The target is a bacterial transcriptional regulator of the IclR family.

Target sequence: MREKDSYSIQSVENALNVLEALCDEEEEVRISRLSEKLGMNKTSVFRLLATFENRGYVEREAVSGKYRLGLAAYEMAQKFLSRMGLLKKAHPVMERLVRACNEAIYLVVRRNDDLLFLDVVDTPLQVKIVSLVGNRYPLATSSAGKVLLAGPPPGTDSAADRKRHAQPEVPPEELQKIRENGFCIDFGSFGEGVTCLAVPLRNGHGEIIAGLCMIGPEFRMSPAQIEQELLPHLKDAGEIISSKLGYLGPRMSKDLY

Starting minibinder, 63 residues: METPPAATLYRNNLWVPRDGRYAELKKIDGNRFRVMPSPFAASLDLEADAIYEVDGDTLRRID

Predicted starting complex, target first:
Amino acid sequence: MREKDSYSIQSVENALNVLEALCDEEEEVRISRLSEKLGMNKTSVFRLLATFENRGYVEREAVSGKYRLGLAAYEMAQKFLSRMGLLKKAHPVMERLVRACNEAIYLVVRRNDDLLFLDVVDTPLQVKIVSLVGNRYPLATSSAGKVLLAGPPPGTDSAADRKRHAQPEVPPEELQKIRENGFCIDFGSFGEGVTCLAVPLRNGHGEIIAGLCMIGPEFRMSPAQIEQELLPHLKDAGEIISSKLGYLGPRMSKDLY
Amino acid sequence: METPPAATLYRNNLWVPRDGRYAELKKIDGNRFRVMPSPFAASLDLEADAIYEVDGDTLRRID
């Protein structure tokens, strides 16, 4: 291990100290408080805050002149949480869900205009559907694909990219209902006699980045079983996985009584 | 003494694999299936036109 001080760059240490001090505060703060807390002159603190503000790591409230962490810090944290592994976080929850419901559970993501199966925990039952892995599935035809379409398109936020990835076969009203209800169900999209239940998985920004699906024979997935057992378990599992991905719930989750 | 028979649902029918070949059971309704006649199905103790019920994990003859 290298000696700590032999490779230290004081200006980088000062910058990190400013950011960490902002993280430790529960409220917005003035330069004078940071200057006092860190033992740094106000000019040095100002330059660091201005640098961070230009990069989006710090925001200044115009009226009060106080500072807080900015959205770039949130974006960096979200990238870090995403790299902790969607599969690693989802797989144990999927295993528990299969033990509870005895149906196969799939983890799906969007790749361009196609559905991609990243992971599966198969049913322990001896009567099961044919393997879905390795086949190409368009997004617009299945509940799994529609859940992914309810999220942002991959790559960029530009209007041109949204149009390029749009699926005209799925009415915008249907996608909005999926966002609001938190699930989608279909019959036959993965083959005659096959039922799919799908729920979204959300990152720390609240964006749908994946889907969690239960797919099995329709004769084991009656409407009553779906409503009373299968869908509630799938929804609960989806919420647990989303929490592990950094989703903290709706930011304005005010209950309407 | 053998592993319980596995069956795969494909195009609404069940397929029971043995020795690289398949016996087909055609859906009647709900969870009930009828053995399609073939010399291969007979060799697997799947009597032609017999009706099986799927109970989630196994095939059970009901006629």
């Amino acid at each position: 291990m290298r000696e700590k001080d032999s490779y230290s760059i004081q200006s980088v240490e000062n910058a990190l100290n400013v950011l960490e001090a902002l993280c430790d505060e529960e409220e917005e703060v003035r330069i004078s408080r940071l200057s006092e807390k860190l033992g740094m002159n106000k000019t040095s603190v100002f330059r660091l805050l201005a640098t961070f503000e230009n990069r989006g790591y710090v925001e200044r409230e115009a009226v009060s002149g106080k500072y807080r962490l900015g959205l770039a810090a949130y974006e960096m944290a979200q990238k870090f949480l995403s790299r902790m592994g969607l599969l690693k976080k989802a797989h144990p929850v999927m295993e528990r869900l299969v033990r509870a419901c005895n149906e196969a559970i799939y983890l799906v993501v969007r790749r361009n205009d196609d559905l991609l199966f990243l992971d599966v925990v198969d049913t322990p039952l001896q009567v099961k559907i044919v393997s879905l892995v390795g086949n190409r599935y368009p997004l617009a035809t299945s509940s799994a694909g529609k859940v992914l379409l309810a999220g942002p398109p991959p790559g960029t936020d530009s209007a041109a990219d949204r149009k390029r990835h749009a699926q005209p076969e799925v009415p915008p009203e249907e996608l909005q209902k999926i966002r609001e209800n938190g699930f989608c169900i279909d019959f036959g999209s993965f083959g005659e006699g096959v039922t799919c239940l799908a729920v979204p998985l959300r990152n720390g920004h609240g964006e749908i980045i994946a889907g969690l699906c239960m797919i099995g024979p329709e004769f084991r997935m009656s409407p009553a079983q779906i409503e009373q057992e299968l869908l509630p378990h799938l929804k609960d599992a989806g919420e647990i996985i989303s929490s592990k991905l950094g989703y903290l719930g709706p930011r304005m989750s005010k209950d309407l009584y | 003494m053998e592993t319980p028979p596995a069956a795969t649902l494909y195009r609404n029918n069940l397929w029971v694999p043995r020795d690289g070949r398949y016996a087909e059971l055609k859906k009647i309704d709900g969870n009930r299936f009828r053995v399609m006649p073939s010399p291969f199905a007979a060799s697997l103790d799947l009597e032609a036109d017999a009706i099986y019920e799927v109970d989630g994990d196994t095939l059970r003859r009901i006629d």

The site centers on a target strand, Val127 to Ile129, and nearby loops bearing Leu125, Glu192, Glu218, Phe219 and Arg220. The binder's first strand pairs with that strand through backbone hydrogen bonds. All structures and outcomes here are computed predictions, untested by experiment.

## Step 1: Position 56

What happens on changing the binder's loop residue glycine 56 to tyrosine?

Result: The calculation strongly favors this edit, which is carried forward. Glycine offers only a backbone hydrogen bond to target Arg220. Tyrosine keeps it, lies against target Leu125 and Arg220, and hydrogen bonds to Asn102. A ring with a polar tip probably suits this partly greasy, partly polar patch.

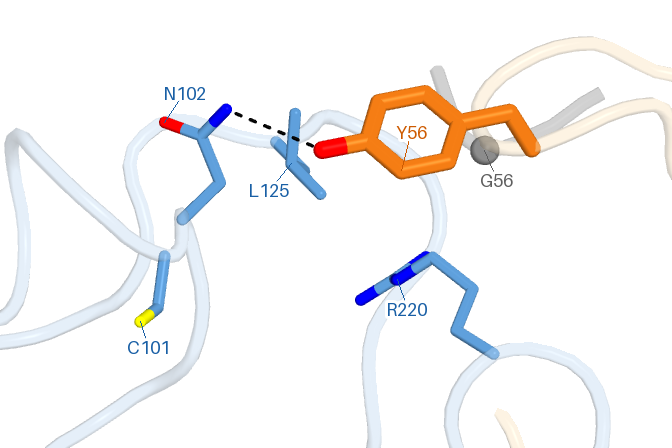
Glycine 56 to tyrosine, with the old residue gray, the new orange, and target Asn102, Leu125 and Arg220 blue. Dashes in these pictures mark polar contacts in a single prediction; the description keeps to bonds found in a majority of the models.

## Step 2: Position 9

How does leucine 9 to phenylalanine, in the first strand, fare?

Result: It is predicted to impair binding greatly. Leucine sits against target Ile129, Gly193 and Pro217. Phenylalanine retains these contacts and adds target Phe219, but binder Tyr56 and Asp57 lose hydrogen bonds to target Asn102 and Val127, respectively. The larger ring may disturb the surrounding fit.

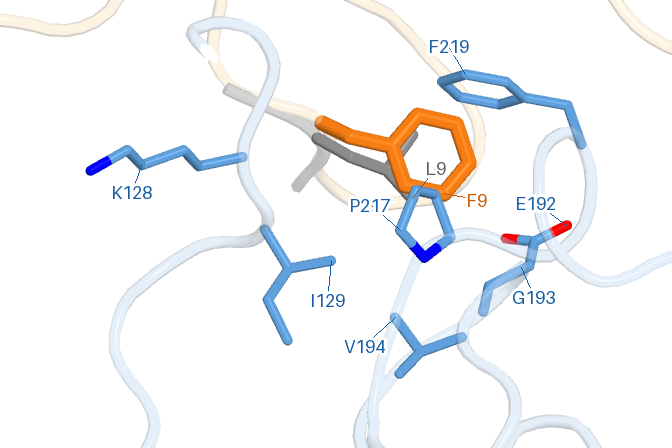
Leucine 9 to phenylalanine, with target Ile129, Gly193, Pro217 and Phe219.

## Step 3: Positions 33 and 57

What about phenylalanine 33 to glycine in the fourth strand, with aspartate 57 to glutamate in a loop?

Result: The pair is strongly disfavored by the calculation. Binder Phe33 normally meets target Phe219, while Asp57 hydrogen bonds to the backbone of target Gln126 and Val127. The variant cannot be placed reliably; either the missing ring or the longer acid could be responsible.

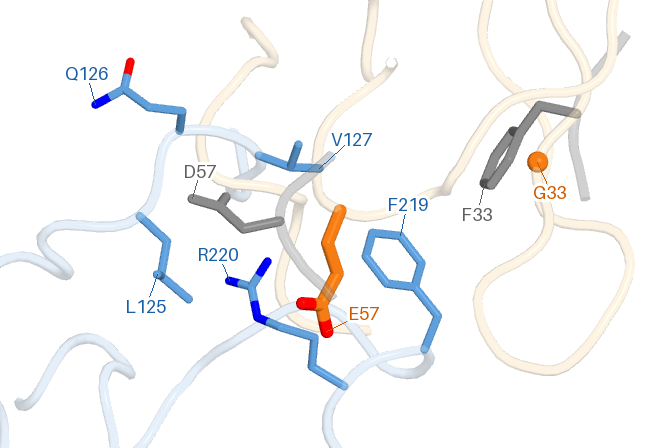
Phenylalanine 33 to glycine and aspartate 57 to glutamate, overlaid on the earlier pose, with target Gln126, Val127 and Phe219.

## Step 4: Position 27

What follows from lysine 27 to tyrosine, in the third strand?

Result: Predicted binding is greatly impaired. A salt bridge to target Glu218 gives way to contact with Glu192 and Gly193. The binder shifts, and its Ala7 loses backbone bonds to target Gln126 and Lys128. This acidic patch seems to prefer a positive charge.

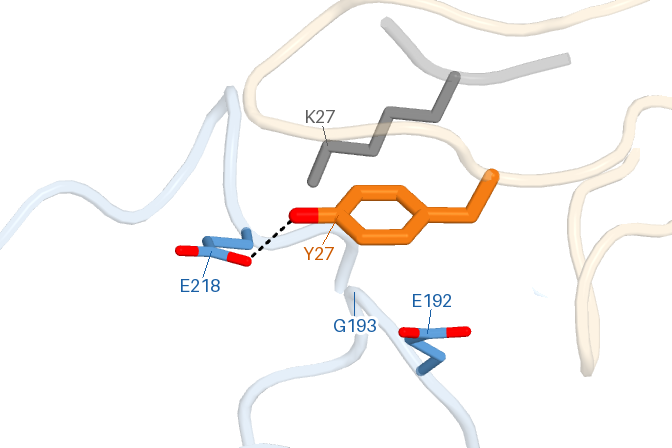
Lysine 27 to tyrosine, with target Glu192, Gly193 and Glu218.

## Step 5: Position 9

What does leucine 9 to aspartate do?

Result: The calculation strongly disfavors it. The binder docks differently, and position 9 loses its packing and its backbone bonds to target Lys128 and Val130. Burying a charge in leucine's nonpolar seat is probably too costly.

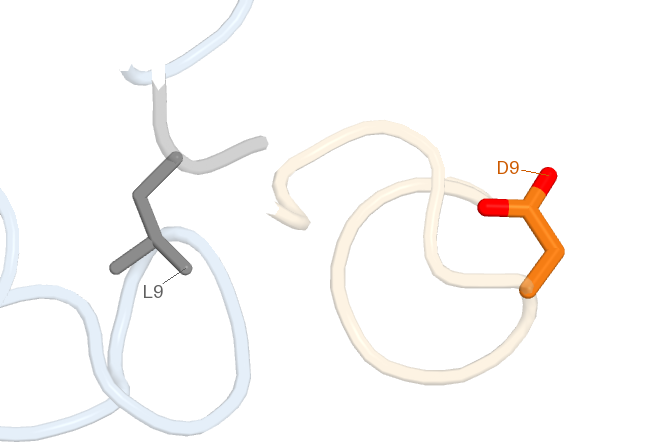
Leucine 9 to aspartate, with the old binder overlaid on the new pose and no target residue near enough to draw.

## Step 6: Positions 27 and 31

How do lysine 27 to methionine and, in a loop, asparagine 31 to tyrosine fare together?

Result: They are predicted to impair binding. Methionine touches target Glu192 but gives up the salt bridge to Glu218. Tyrosine rests on target Glu218 and Phe219, where asparagine only grazed the latter. The lost charge may outweigh the added packing, though neither edit is isolated.

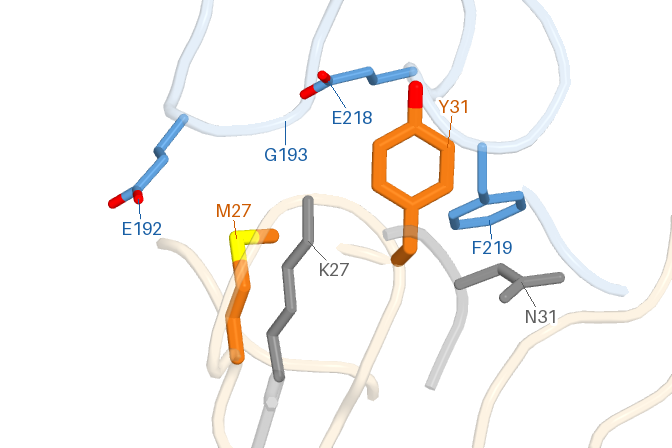
Lysine 27 to methionine and asparagine 31 to tyrosine, with target Glu192, Glu218 and Phe219.

## Step 7: Positions 9 and 14

What about leucine 9 to glutamate, with leucine 14 to tyrosine in the second strand?

Result: This variant is strongly disfavored by the calculation. In a different pose, glutamate finds no lasting partner. Binder position 14, previously just brushing target Val127, takes over position 9's target neighbors Ile129, Gly193 and Pro217. As in step 5, that surface appears to reject an acid.

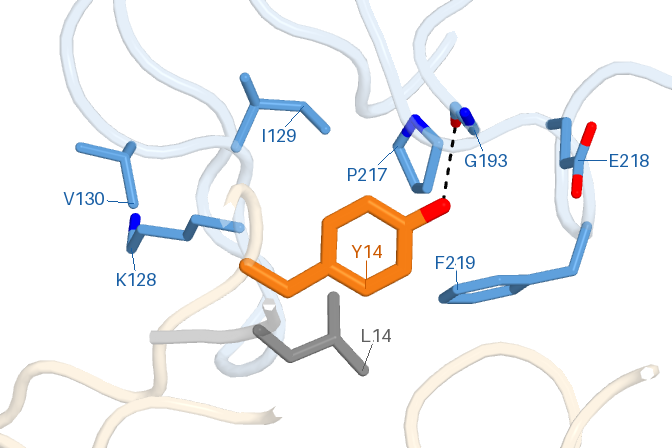
Leucine 14 to tyrosine, with the old binder overlaid on the new pose beside target Ile129, Gly193, Pro217 and Phe219.

## Step 8: Positions 11 and 57

What comes of two loop edits, arginine 11 to leucine and aspartate 57 to methionine?

Result: They are predicted to impair binding severely, and no dependable pose emerges. Arginine only skims target Glu192. Methionine cannot reproduce aspartate's hydrogen bonds to the target backbone, a plausible cause, but either edit could contribute.

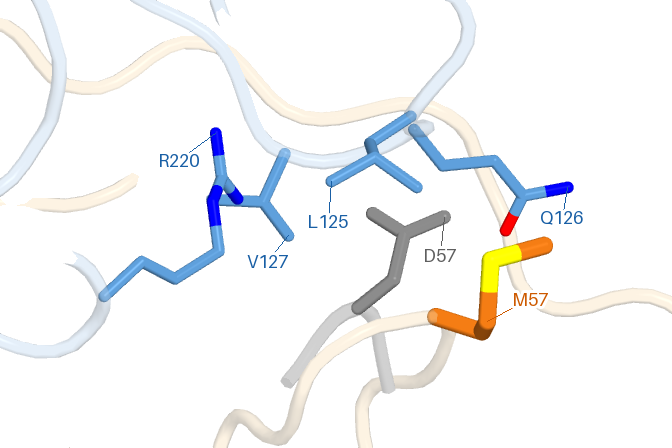
Aspartate 57 to methionine, with target Leu125, Gln126 and Val127.

## Step 9: Positions 33 and 57

How does phenylalanine 33 to tryptophan fare alongside aspartate 57 to leucine?

Result: The calculation strongly disfavors the pair, leaving the binder's placement uncertain. Tryptophan may crowd target Phe219, while leucine's side chain cannot hydrogen bond to target Gln126 or Val127. Their effects cannot be separated.

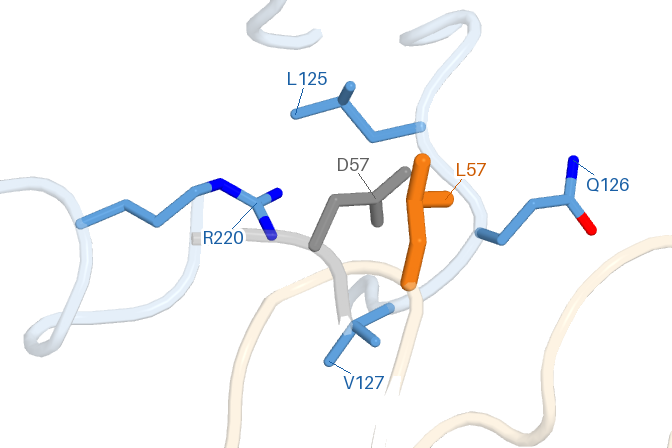
Aspartate 57 to leucine, overlaid on the earlier pose, with target Leu125, Gln126 and Val127.

## Step 10: Position 11

What does arginine 11 to phenylalanine do alone?

Result: It greatly impairs predicted binding. Where arginine hardly reached the target, the ring meets target Ile129, Leu132 and Phe190. However, the binder shifts and its Leu9 loses a backbone bond to target Val130. The new packing seems to come at the expense of strand pairing.

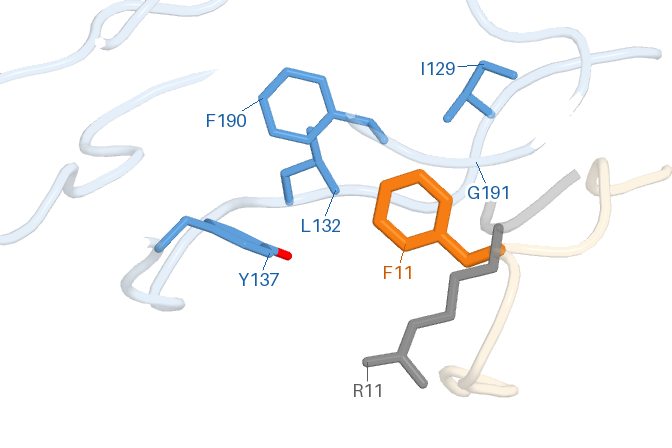
Arginine 11 to phenylalanine, with the old binder overlaid on the new pose beside target Ile129, Leu132 and Phe190.

## Step 11: Positions 9 and 56

What about leucine 9 to methionine with tyrosine 56 to glycine?

Result: The combination is strongly disfavored by the calculation and yields no trustworthy pose. Glycine removes the side chain that reached target Asn102 and Leu125. Yet the starting design docks with that glycine and differs only at position 9, suggesting that flexible methionine also substitutes poorly for branched leucine.

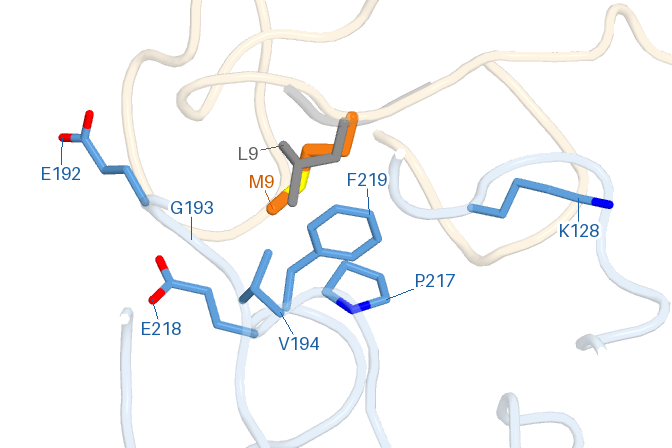
Leucine 9 to methionine, with target Gly193, Pro217 and Phe219.

## Step 12: Positions 9 and 54

What follows from leucine 9 to lysine, with valine 54 to leucine in the fifth strand?

Result: Predicted binding is severely impaired, with no clear docking arrangement. Lysine would bring charge to the nonpolar surface around target Ile129, and leucine would add bulk where valine meets target Phe219. Either might spoil the fit.

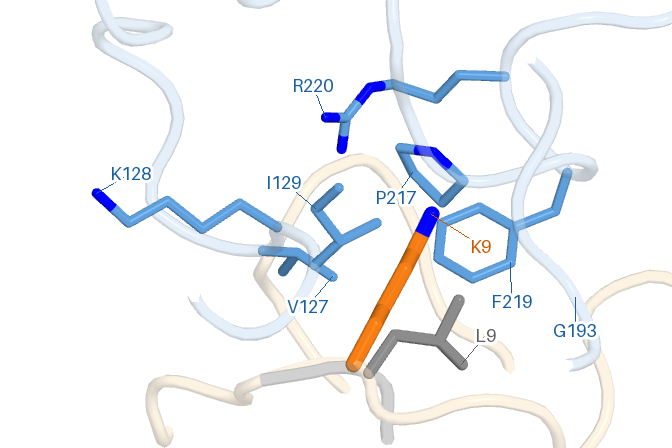
Leucine 9 to lysine, overlaid on the earlier pose, with target Ile129, Pro217 and Phe219.

## Step 13: Positions 5 and 12

How do proline 5 to threonine and asparagine 12 to glycine, both in loops, fare?

Result: They are predicted to improve binding, and both join Tyr56 in the best design so far. Proline lay against target Lys128, whereas threonine merely grazes Gln126. Glycine loses asparagine's packing on target Glu192 but keeps the backbone bond. Contacts do not explain the gain; either edit might relieve loop strain.

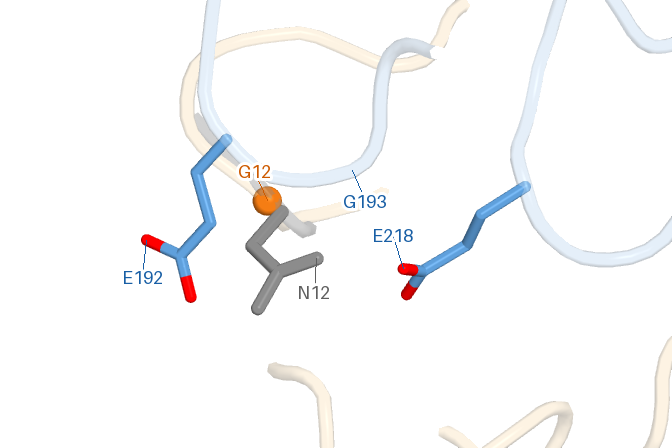
Asparagine 12 to glycine, with target Glu192, Gly193 and Glu218.

## Step 14: Positions 7 and 33

What comes of alanine 7 to glutamate, in the first strand, with phenylalanine 33 to isoleucine?

Result: The calculation strongly disfavors them and settles on no reliable pose. Alanine tucks against target Val127 while its backbone pairs with Gln126 and Lys128. A long acid may fit poorly there, or isoleucine may fail to replace the ring against target Phe219.

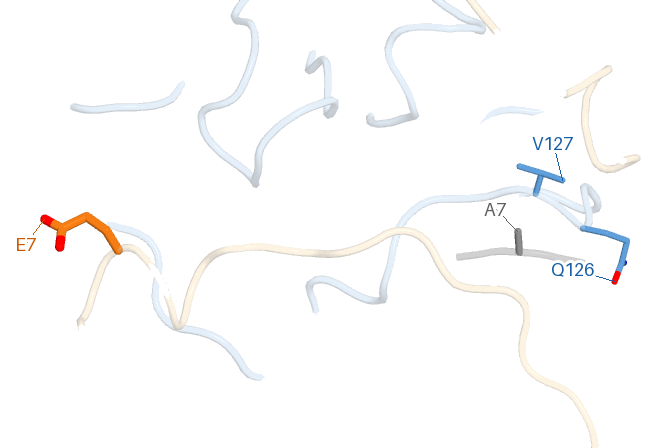
Alanine 7 to glutamate, overlaid on the earlier pose, with target Gln126 and Val127.

## Step 15: Positions 11 and 33

What about arginine 11 to asparagine with phenylalanine 33 to lysine?

Result: Together they are predicted to impair binding greatly, and the pose becomes uncertain. Lysine replaces an aromatic partner of target Phe219 with a charge, a plausible cost. Losing arginine may also matter, despite its marginal contact with target Glu192.

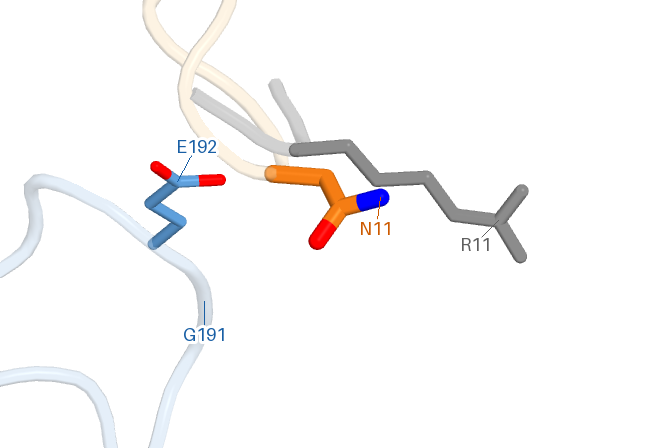
Arginine 11 to asparagine, with target Gly191 and Glu192.

## Step 16: Positions 11 and 57

How does arginine 11 to tyrosine fare with aspartate 57 to methionine?

Result: The pair is strongly disfavored by the calculation, with no convincing placement. Aspartate's bonds to target Gln126 and Val127 would be lost, and a ring at binder position 11 might displace the strand, as in step 10.

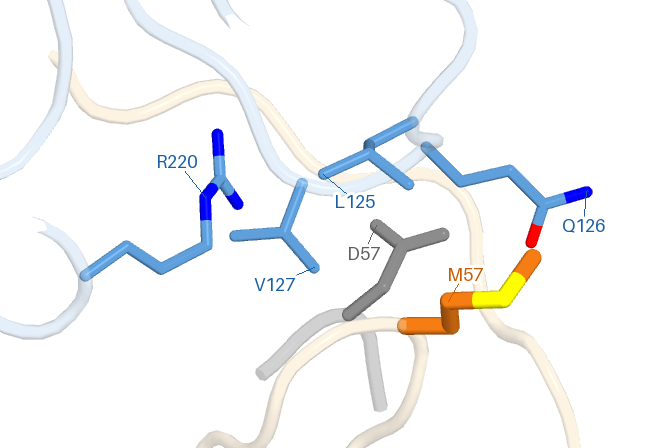
Aspartate 57 to methionine, with target Gln126, Val127 and Arg220.

## Step 17: Positions 5 and 30

What follows from the loop edits threonine 5 to tyrosine and glycine 30 to valine?

Result: The calculation favors them, and both are carried forward. Binder position 5 stays peripheral, brushing target Val127 instead of Gln126. Valine rests against target Glu218 and Phe219, where glycine scarcely reached Glu218. That packing may help, although neither edit is tested alone.

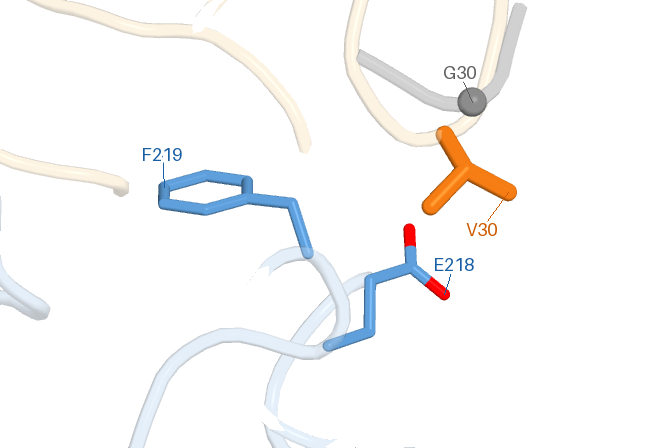
Glycine 30 to valine, with target Glu218 and Phe219.

## Step 18: Positions 9 and 54

What do leucine 9 to methionine and valine 54 to tryptophan do together?

Result: They severely impair predicted binding relative to the best design so far, leaving no dependable pose. Methionine may fit less snugly than leucine against target Ile129 and Pro217, and tryptophan may be too large beside target Phe219.

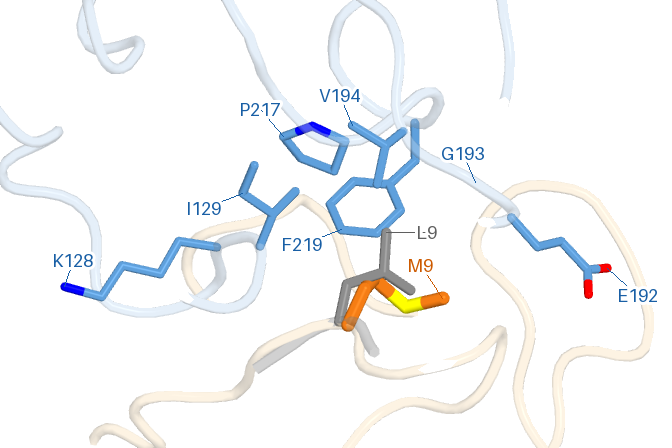
Leucine 9 to methionine, overlaid on the earlier pose, with target Ile129, Pro217 and Phe219.

## The design and its interface

The best design overall comes from step 17 and is strongly favored over the start by the calculation. It carries proline 5 to tyrosine, asparagine 12 to glycine, glycine 30 to valine and glycine 56 to tyrosine.

Final sequence: METPYAATLYRGNLWVPRDGRYAELKKIDVNRFRVMPSPFAASLDLEADAIYEVDYDTLRRID

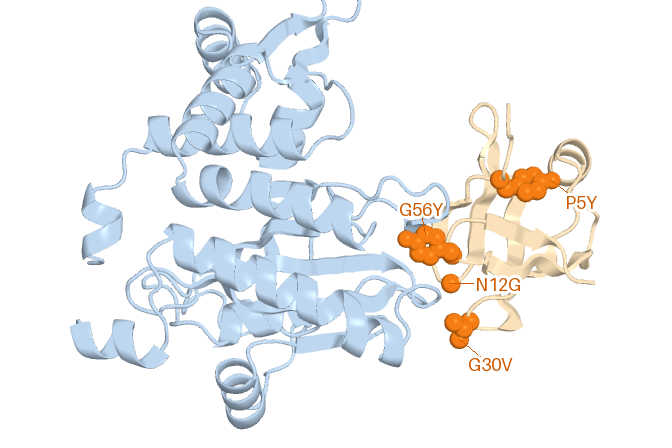
The whole final complex, with the target pale blue, the binder pale orange and side chains that differ from the start as orange spheres.

The predictions favor a binder whose first strand pairs with target Gln126, Lys128 and Val130, with small Ala7 and branched, nonpolar Leu9. They favor tyrosine at binder position 56, reaching target Asn102, Leu125 and Arg220, and a positive Lys27 bridging target Glu192 and Glu218.

With less certainty, because the evidence comes from paired edits, they favor binder Val30, Phe33 and Val54 as a hydrophobic cluster around target Phe219, short, acidic Asp57 against the target backbone, and glycine at position 12. They argue against a charge, phenylalanine or methionine at binder position 9, an aromatic ring at 11, and extra packing that costs the strand its backbone hydrogen bonds.